# Design review: a minibinder against a deazaflavin-dependent oxidoreductase

The target was a nitroreductase family deazaflavin-dependent oxidoreductase from the Terrabacteria group, possibly a single domain of it.

Target sequence: MSDATATALAQDRVIDITTIGRRSGEPRRIEIWFHRLDGRYYITGTPVKPRDWYANLVANPAFTFHLKETATADLPAVARPITDPAEREKVFTGLLAPLTEFTSKPGLEQEVWVAKSPLVEVTFA

Starting minibinder, 77 residues: QRMTKREKYENAKRARRELLARAGPEQAGLMARLDLLISLYADQVAQSENDNVEDEVERLEFEAIESSRRAARRALQ

A model of the two together, with the target as the first chain:
């Protein structure tokens, strides 16, 4: 991993991902944000409704992680869906800490995120 | 005159980039809040959803914009 890539993974957040559509088999490229917590990388979303990108990654965990802010790189990556309730709670506790008041609103509590939000850990090949 | 969700998101990304360029360790909490806030907007724009989450994101956007303006004013001292 280059120094420029390592720097971007530390400070960038806006990326694209290219997943394989679980029904079509075609590449699907979207803009998304990633998060860094304790040296690990995650992608998540609000607990509002199912996400196509998540369903695609569950079906086909290999994907491309596209840096596009301070570095430009196409990184082979693997998504690990985090389904264990204890691990989900630990990760969401860290990810949601900056907006504690946001998670106190009905329907947005950390408990709802733990139960319903998509969550994958990203590792790089 | 209200901005679209896409315009709000693009403005928030721009504000975050400006703050990141000047942020020191004391702004780490602000940066973490902005990162999470803007990721929620990205989620909403990608899904084209209108729901209760949008009201909360609007409140947090206001706070994030004010925090960014405070940081920018400090950087110009």
């Amino acid at each position: 991993m280059s120094d420029a890539t390592a720097t971007a993974l530390a400070q960038d957040r806006v990326i694209d991902i290219t997943t394989i559509g679980r029904r079509s088999g075609e590449p699907r490229r979207i803009e998304i944000w990633f998060h860094r917590l304790d040296g690990r990388y995650y992608i998540t979303g609000t607990p509002v409704k199912p996400r196509d990108w998540y369903a695609n990654l569950v079906a086909n965990p290999a994907f491309t992680f596209h840096l596009k802010e301070t570095a430009t790189a196409d990184l082979p990556a693997v998504a690990r869906p985090i389904t264990d309730p204890a691990e989900r709670e630990k990760v969401f506790t860290g990810l949601l800490a900056p907006l504690t008041e946001f998670t106190s609103k009905p329907g947005l509590e950390q408990e709802v995120w733990v139960a319903k939000s998509p969550l994958v850990e990203v590792t790089f090949a | 005159q209200r901005m679209t969700k896409r315009e709000k998101y693009e403005n928030a990304k721009r504000a975050r980039r400006e703050l990141l360029a000047r942020a020191g360790p004391e702004q780490a909490g602000l940066m973490a809040r902005l990162d999470l806030l803007i990721s929620l907007y990205a989620d909403q724009v990608a899904q084209s959803e209108n729901d209760n989450v949008e009201d909360e994101v609007e409140r947090l956007e206001f706070e994030a914009i004010e925090s960014s303006r405070r940081a920018a004013r400090r950087a110009l001292q």

The site combined target Trp33, a hydrophobic patch around Pro98, Leu99 and Phe102, and a loop from Gly45 to Arg51. Binder helix 1 faced target Glu31, Trp33 and Glu69, helix 2 crossed the site, and helix 3 lay against target Phe102 and Lys105. All structures and binding outcomes here were predicted, and none was measured.

## Round 1: Asp51→Ser

The binder loop mutation Asp51→Ser was predicted to improve binding greatly, and the variant became the current lead. Neither side chain held a steady target contact, but the pose shifted and binder Asp43 gained packing against target Thr46. Any benefit was probably indirect.

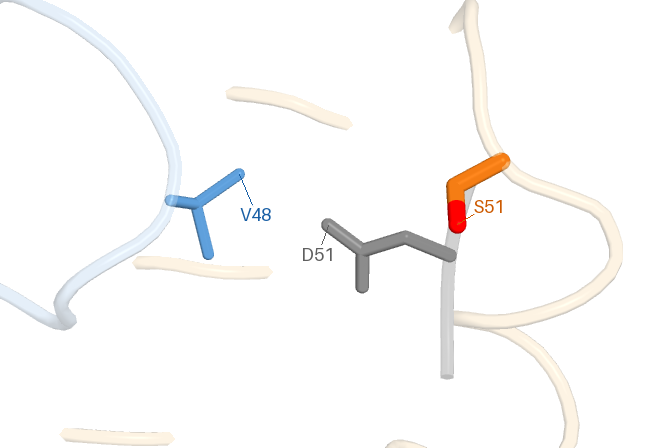
Asp51→Ser near target Val48, with the old side chain gray, the new one orange and the target blue. In every panel, a dashed line is a polar contact in that particular model; the text goes by what most predictions agree on, which may be fewer bonds.

## Round 2: Ser39→Gly

With Ser39→Gly, predicted affinity was far lower. The serine, in helix 2, had rested against target Trp33, and the variant had no reliable pose. Glycine removes side-chain packing and can loosen a helix, which this particular sequence may have been unable to absorb.

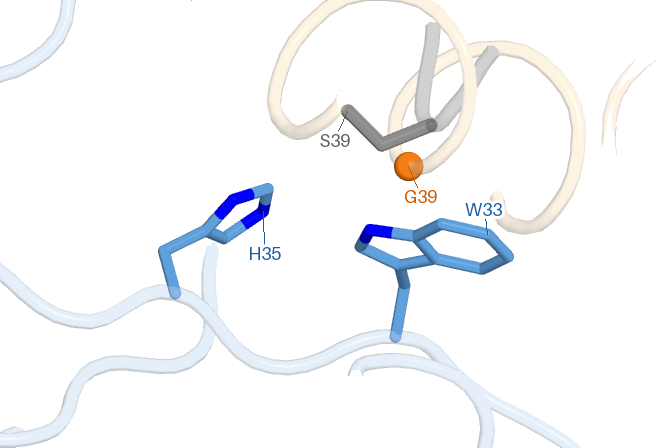
Ser39→Gly beside target Trp33 and His35.

## Round 3: Arg33→Met, Leu60→Pro, Ala64→Val

Together, Arg33→Met, Leu60→Pro and Ala64→Val were expected to hurt. In a shifted pose, binder position 33 traded a salt bridge to target Glu101 for packing against target Pro98, Leu99 and Phe102, while position 64 lost its contact with Phe102. Proline may also have distorted helix 3, though its effect was not isolated.

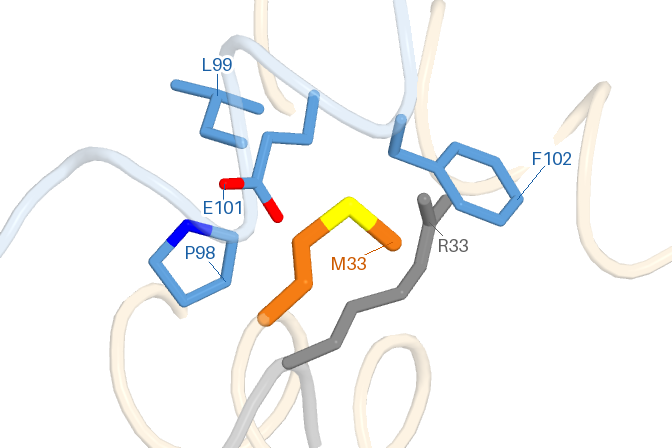
Arg33→Met with target Pro98, Leu99, Glu101 and Phe102.

## Round 4: Lys13→Gln, Arg16→Thr, Asp35→Tyr

The variant carrying Lys13→Gln, Arg16→Thr and Asp35→Tyr was predicted to bind far worse. The original residues had formed salt bridges with target Glu31, Glu69 and Arg13, respectively. Without those charges the binder could not be placed confidently, suggesting that the pairings mattered as a group.

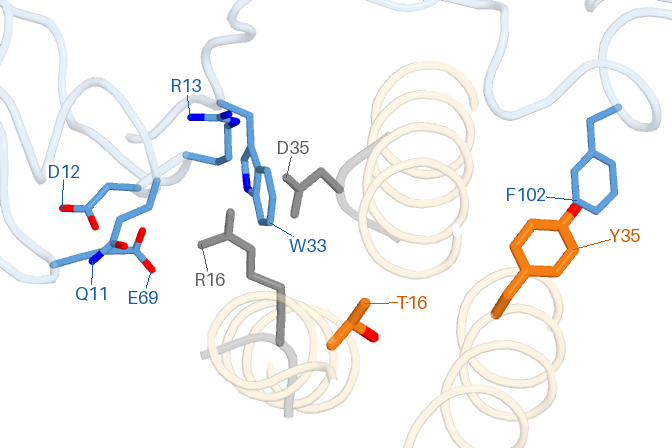
Asp35→Tyr and Arg16→Thr laid onto the earlier pose, with target residues including Gln11, Arg13, Trp33 and Glu69.

## Round 5: Ser39→Gly, Gln47→Glu, Ala64→Gly

Under Ser39→Gly, Gln47→Glu and Ala64→Gly, the modelled interface deteriorated sharply, leaving the pose uncertain. The replaced residues had lain against target Trp33, Lys49 and Phe102, respectively. Ser39→Gly had already done comparable harm alone, so the other two mutations could not be judged.

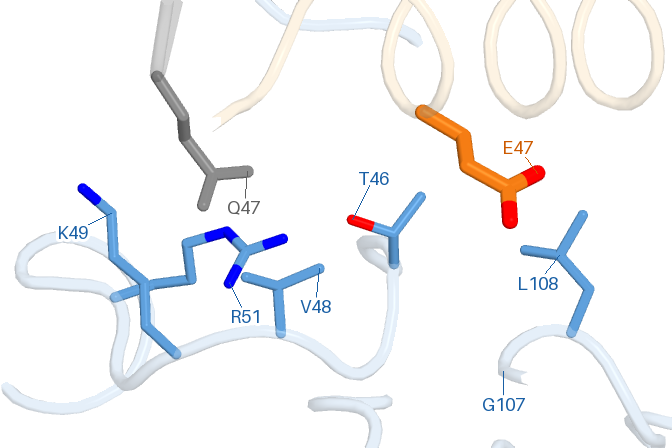
Gln47→Glu laid onto the earlier pose, near target Thr46, Val48, Lys49 and Arg51.

## Round 6: Lys13→Ile, Asp35→Tyr, Ala64→Ile

Combining Lys13→Ile, Asp35→Tyr and Ala64→Ile was predicted to impair binding severely, and no dependable pose emerged. Position 64 grew bulkier beside target Phe102. As in round 4, the charged partners of target Glu31 and Arg13 were removed, a plausible shared cause.

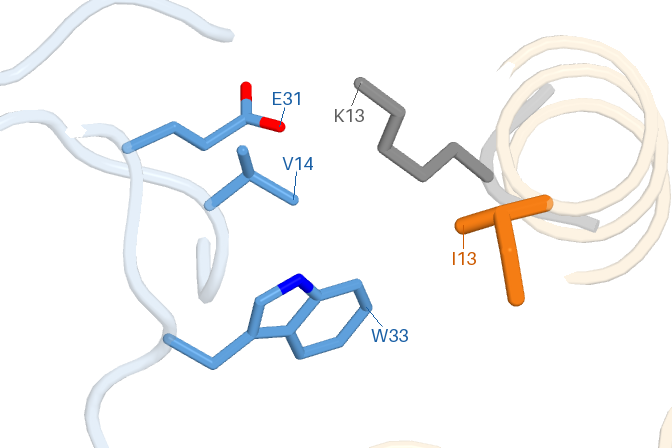
Lys13→Ile laid onto the earlier pose, with target Val14, Glu31 and Trp33.

## Round 7: Glu61→Leu

Glu61→Leu, in helix 3, gave higher predicted affinity and was carried forward. Neither residue touched the target steadily. Elsewhere, binder Arg16 gained packing against target Trp33, and binder Arg33 against target Phe102, while some helix 1 contacts lapsed. These exchanges did not clearly explain the gain.

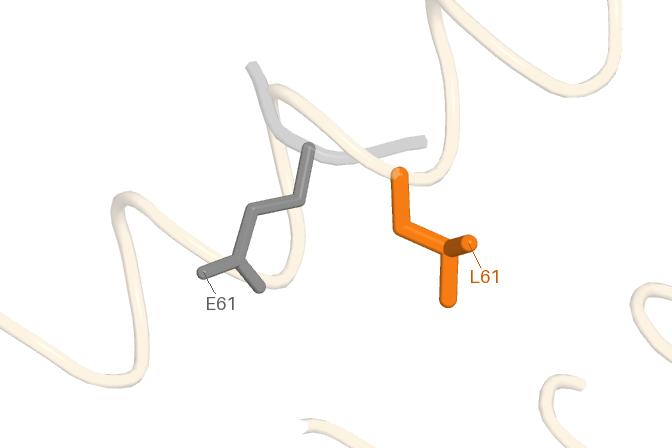
Glu61→Leu, with no target residue close enough to draw.

## Round 8: Tyr9→Leu, Ala32→Glu, Ser51→Asp

With Tyr9→Leu, Ala32→Glu and Ser51→Asp, the design was predicted to bind much worse than the current lead. Leucine could not replace the tyrosine's hydrogen bonds to target Glu31 and Trp33. Binder Glu32 only grazed target Pro98, where alanine had packed, and position 51 lost its contact with target Val48. Any of these losses may have contributed.

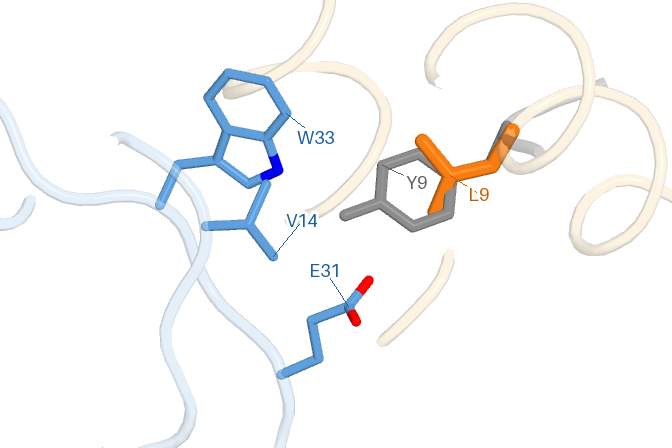
Tyr9→Leu with target Val14, Glu31 and Trp33.

## Round 9: Lys13→Asp, Asp43→Leu, Leu60→Phe

Lys13→Asp, Asp43→Leu and Leu60→Phe were expected to hurt badly, and the binder's placement became unreliable. Position 13 now offered an acid to acidic target Glu31. Leucine at 43 could supply neither the salt bridge to target Arg51 nor the hydrogen bond to target Trp53. Either change could explain the result, as could added bulk at 60 against target Phe102.

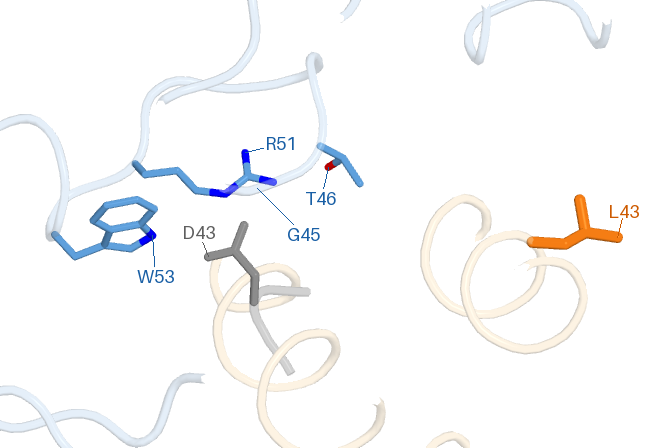
Asp43→Leu laid onto the earlier pose, with target Gly45, Thr46, Arg51 and Trp53.

## Round 10: Gln47→Glu

For the loop mutation Gln47→Glu alone, predicted affinity was much lower. Glutamine had only brushed target Lys49 and Arg51, whereas glutamate settled against Lys49 without a salt bridge. Binder Leu40 and Glu56 lost packing against target Gly45 and Leu108, respectively. These modest changes hardly accounted for so large a drop.

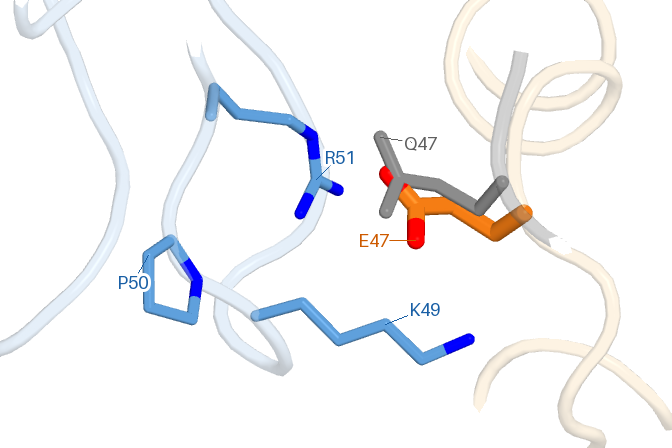
Gln47→Glu beside target Lys49, Pro50 and Arg51.

## Round 11: Ser39→Tyr, Glu49→Asp, Val53→Glu

After Ser39→Tyr, Glu49→Asp and Val53→Glu, the modelled interface deteriorated. Tyrosine reached target Trp33, His35 and Trp113 and hydrogen-bonded to the backbone of target Thr44 and Gly45. However, the pose shifted, and both mutated loop residues lost their target contacts. The large ring may have won its contacts by displacing others.

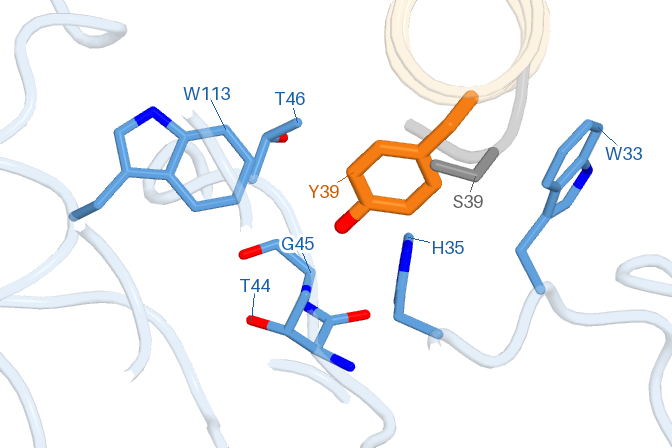
Ser39→Tyr among target Trp33, His35, Thr44, Gly45 and Trp113.

## Round 12: Arg2→Pro, Ser39→Gly, Val53→Glu

The variant with Arg2→Pro, Ser39→Gly and Val53→Glu was predicted to bind better and became the current lead. Binder Pro2 and Glu53 had no lasting target contacts, and Gly39 only skimmed target Trp33 and His35. Nearby, binder Ala42 gained packing against Trp33, while Asp43 and Gln44 engaged target Thr46. Glycine may have let helix 2 sit closer, but given round 2, any such benefit depended on the surrounding sequence.

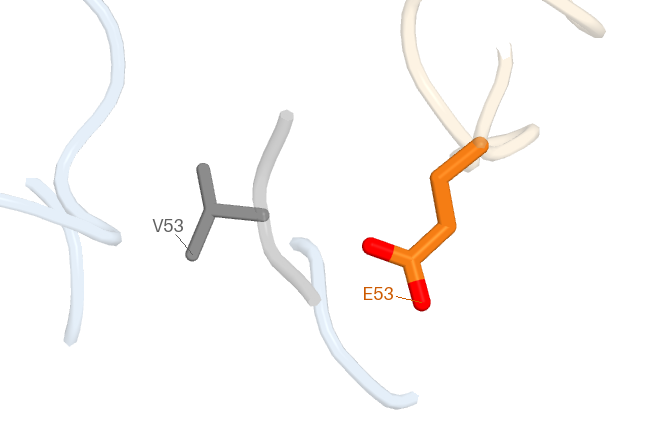
Val53→Glu with the old binder laid onto the new pose and no target residue near enough to draw.

## Round 13: Ala32→Glu, Gln44→Asn, Val57→Glu

Ala32→Glu, Gln44→Asn and Val57→Glu left predicted affinity about level and were not kept. Binder Glu32 still met target Pro98, Asn44 retained a hydrogen bond to target Thr46, and Glu57 added another. New salt bridges to target Lys49 may have been offset by lost packing against target Trp33, Gly45 and Leu96.

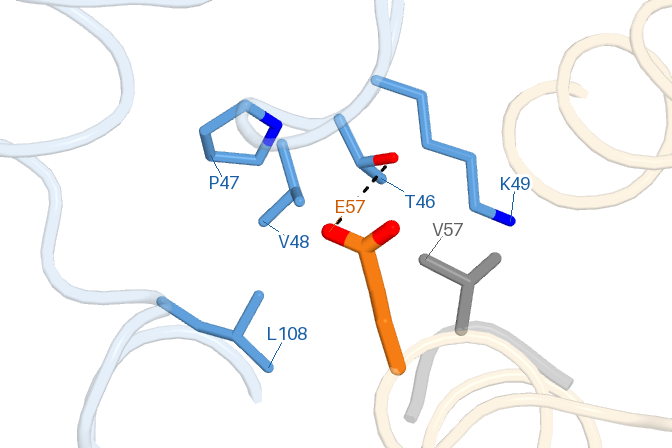
Val57→Glu with the old binder laid onto the new pose, near target Thr46, Val48, Lys49 and Leu108.

## Round 14: Ala32→Val, Asp43→Tyr, Glu56→Val

Introducing Ala32→Val, Asp43→Tyr and Glu56→Val was predicted to impair binding greatly, with no trustworthy pose. Binder Ala32 had rested on target Pro98 and Glu56 had made only glancing contacts, whereas Asp43 had engaged target Gly45, Thr46, Arg51 and Trp53. Losing that small acid was the likeliest cause, although it was never tested alone.

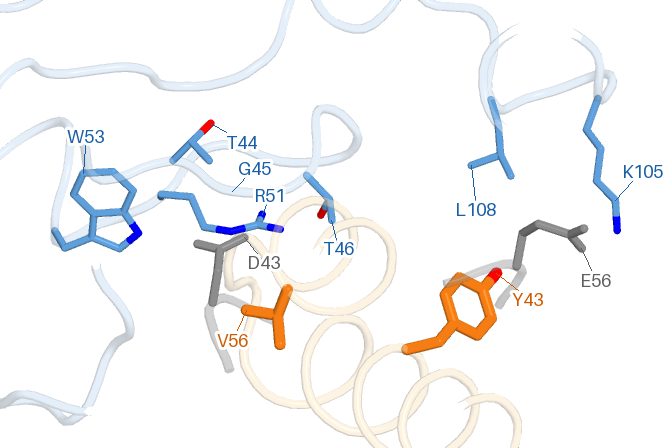
Asp43→Tyr and Glu56→Val laid onto the earlier pose, with target Gly45, Thr46, Arg51, Trp53, Lys105 and Leu108.

## Round 15: Pro2→Arg, Gln47→Glu, Ser51→Asp

Pro2→Arg, Gln47→Glu and Ser51→Asp were together expected to help, and all three entered the current lead. Binder positions 2 and 51 reverted to their starting residues, neither in steady contact with the target. Unlike in round 10, Glu47 hydrogen-bonded to the backbone of target Asp52 and Trp53, despite the like charge of Asp52. Binder Val57 gained packing against target Thr46 and Val48, while some contacts with target Pro98 and Leu96 disappeared. The glutamate's value apparently depended on where the loop sat.

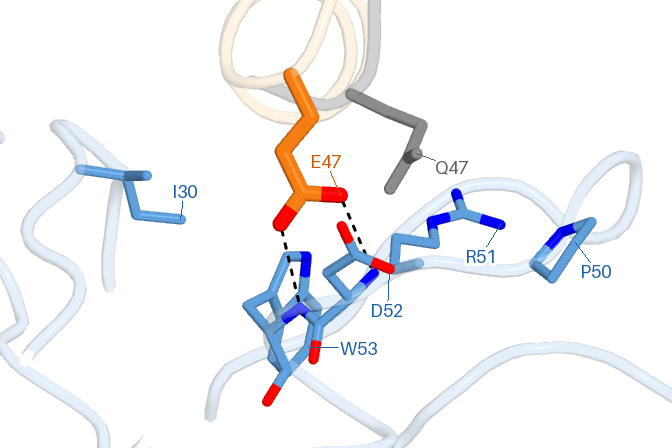
Gln47→Glu with target Ile30, Pro50, Arg51, Asp52 and Trp53.

## Round 16: Tyr9→Asn, Gly39→Ser, Val57→Gln

With Tyr9→Asn, Gly39→Ser and Val57→Gln, predicted affinity was far lower. As in round 8, position 9 lost its hydrogen bonds to target Glu31 and Trp33. Binder Ser39 regained packing against Trp33 while Ala42 lost it, and Gln57 exchanged packing against target Thr46 and Val48 for mostly polar contacts. The tyrosine's removal was a recurring suspect, though unproven.

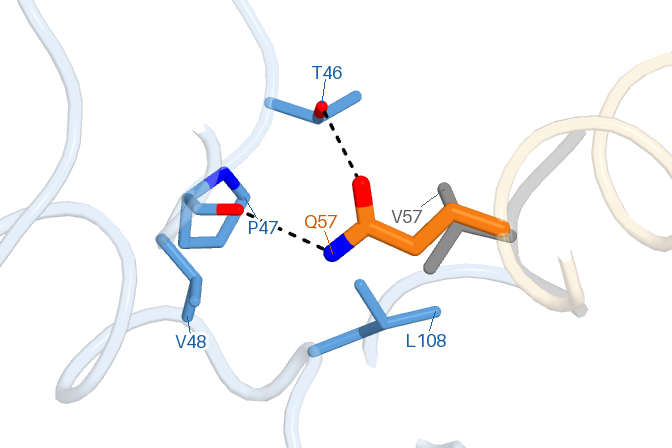
Val57→Gln beside target Thr46, Pro47, Val48 and Leu108.

## Round 17: Gly39→Lys

Gly39→Lys alone was predicted to impair binding severely, and the binder had no settled placement. Glycine had sat just off target Trp33 and His35, where there was probably too little room for a long, charged side chain.

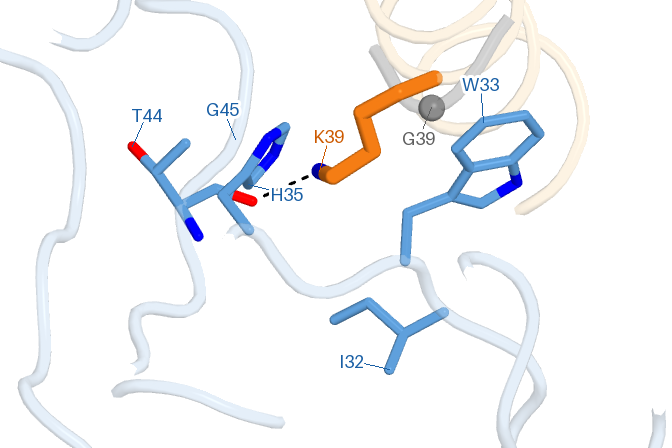
Gly39→Lys laid onto the earlier pose, with target Ile32, Trp33, His35, Thr44 and Gly45.

## The best design and what the target wants

The round 15 variant ranked highest, with a confidently modelled interface, and was predicted to bind far better than the start. Its net mutations were Ser39→Gly, Gln47→Glu, Val53→Glu and Glu61→Leu.

Final sequence: QRMTKREKYENAKRARRELLARAGPEQAGLMARLDLLIGLYADQVAESENDNEEDEVERLLFEAIESSRRAARRALQ

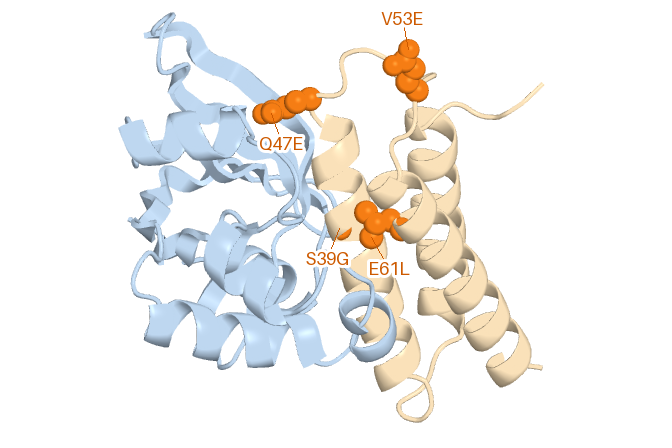
The final complex, with the target pale blue, the binder pale orange and side chains that differ from the start as orange spheres.

The predictions favored matched polar partners: binder Tyr9 and Lys13 at target Glu31 and Trp33, Arg16 at target Glu69, Asp35 at target Arg13, and Asp43 at target Arg51 and Trp53. Every variant replacing any of these fared far worse, though always with several mutations at once. Nonpolar side chains completed the interface, with binder Leu36, Leu37 and Leu61 on the target's Pro98, Leu99 and Phe102 patch, Leu40 on target Trp113, and Ile38 and Ala42 on target Trp33.

Binder position 39 did best when small, but Gly39 and Glu47 were favored only in combination with other changes, each having hurt alone in an earlier lead. The predictions argued against bulky or charged residues at 39, shorter side chains at 9, and removing or reversing the charges at 13, 16, 35 and 43.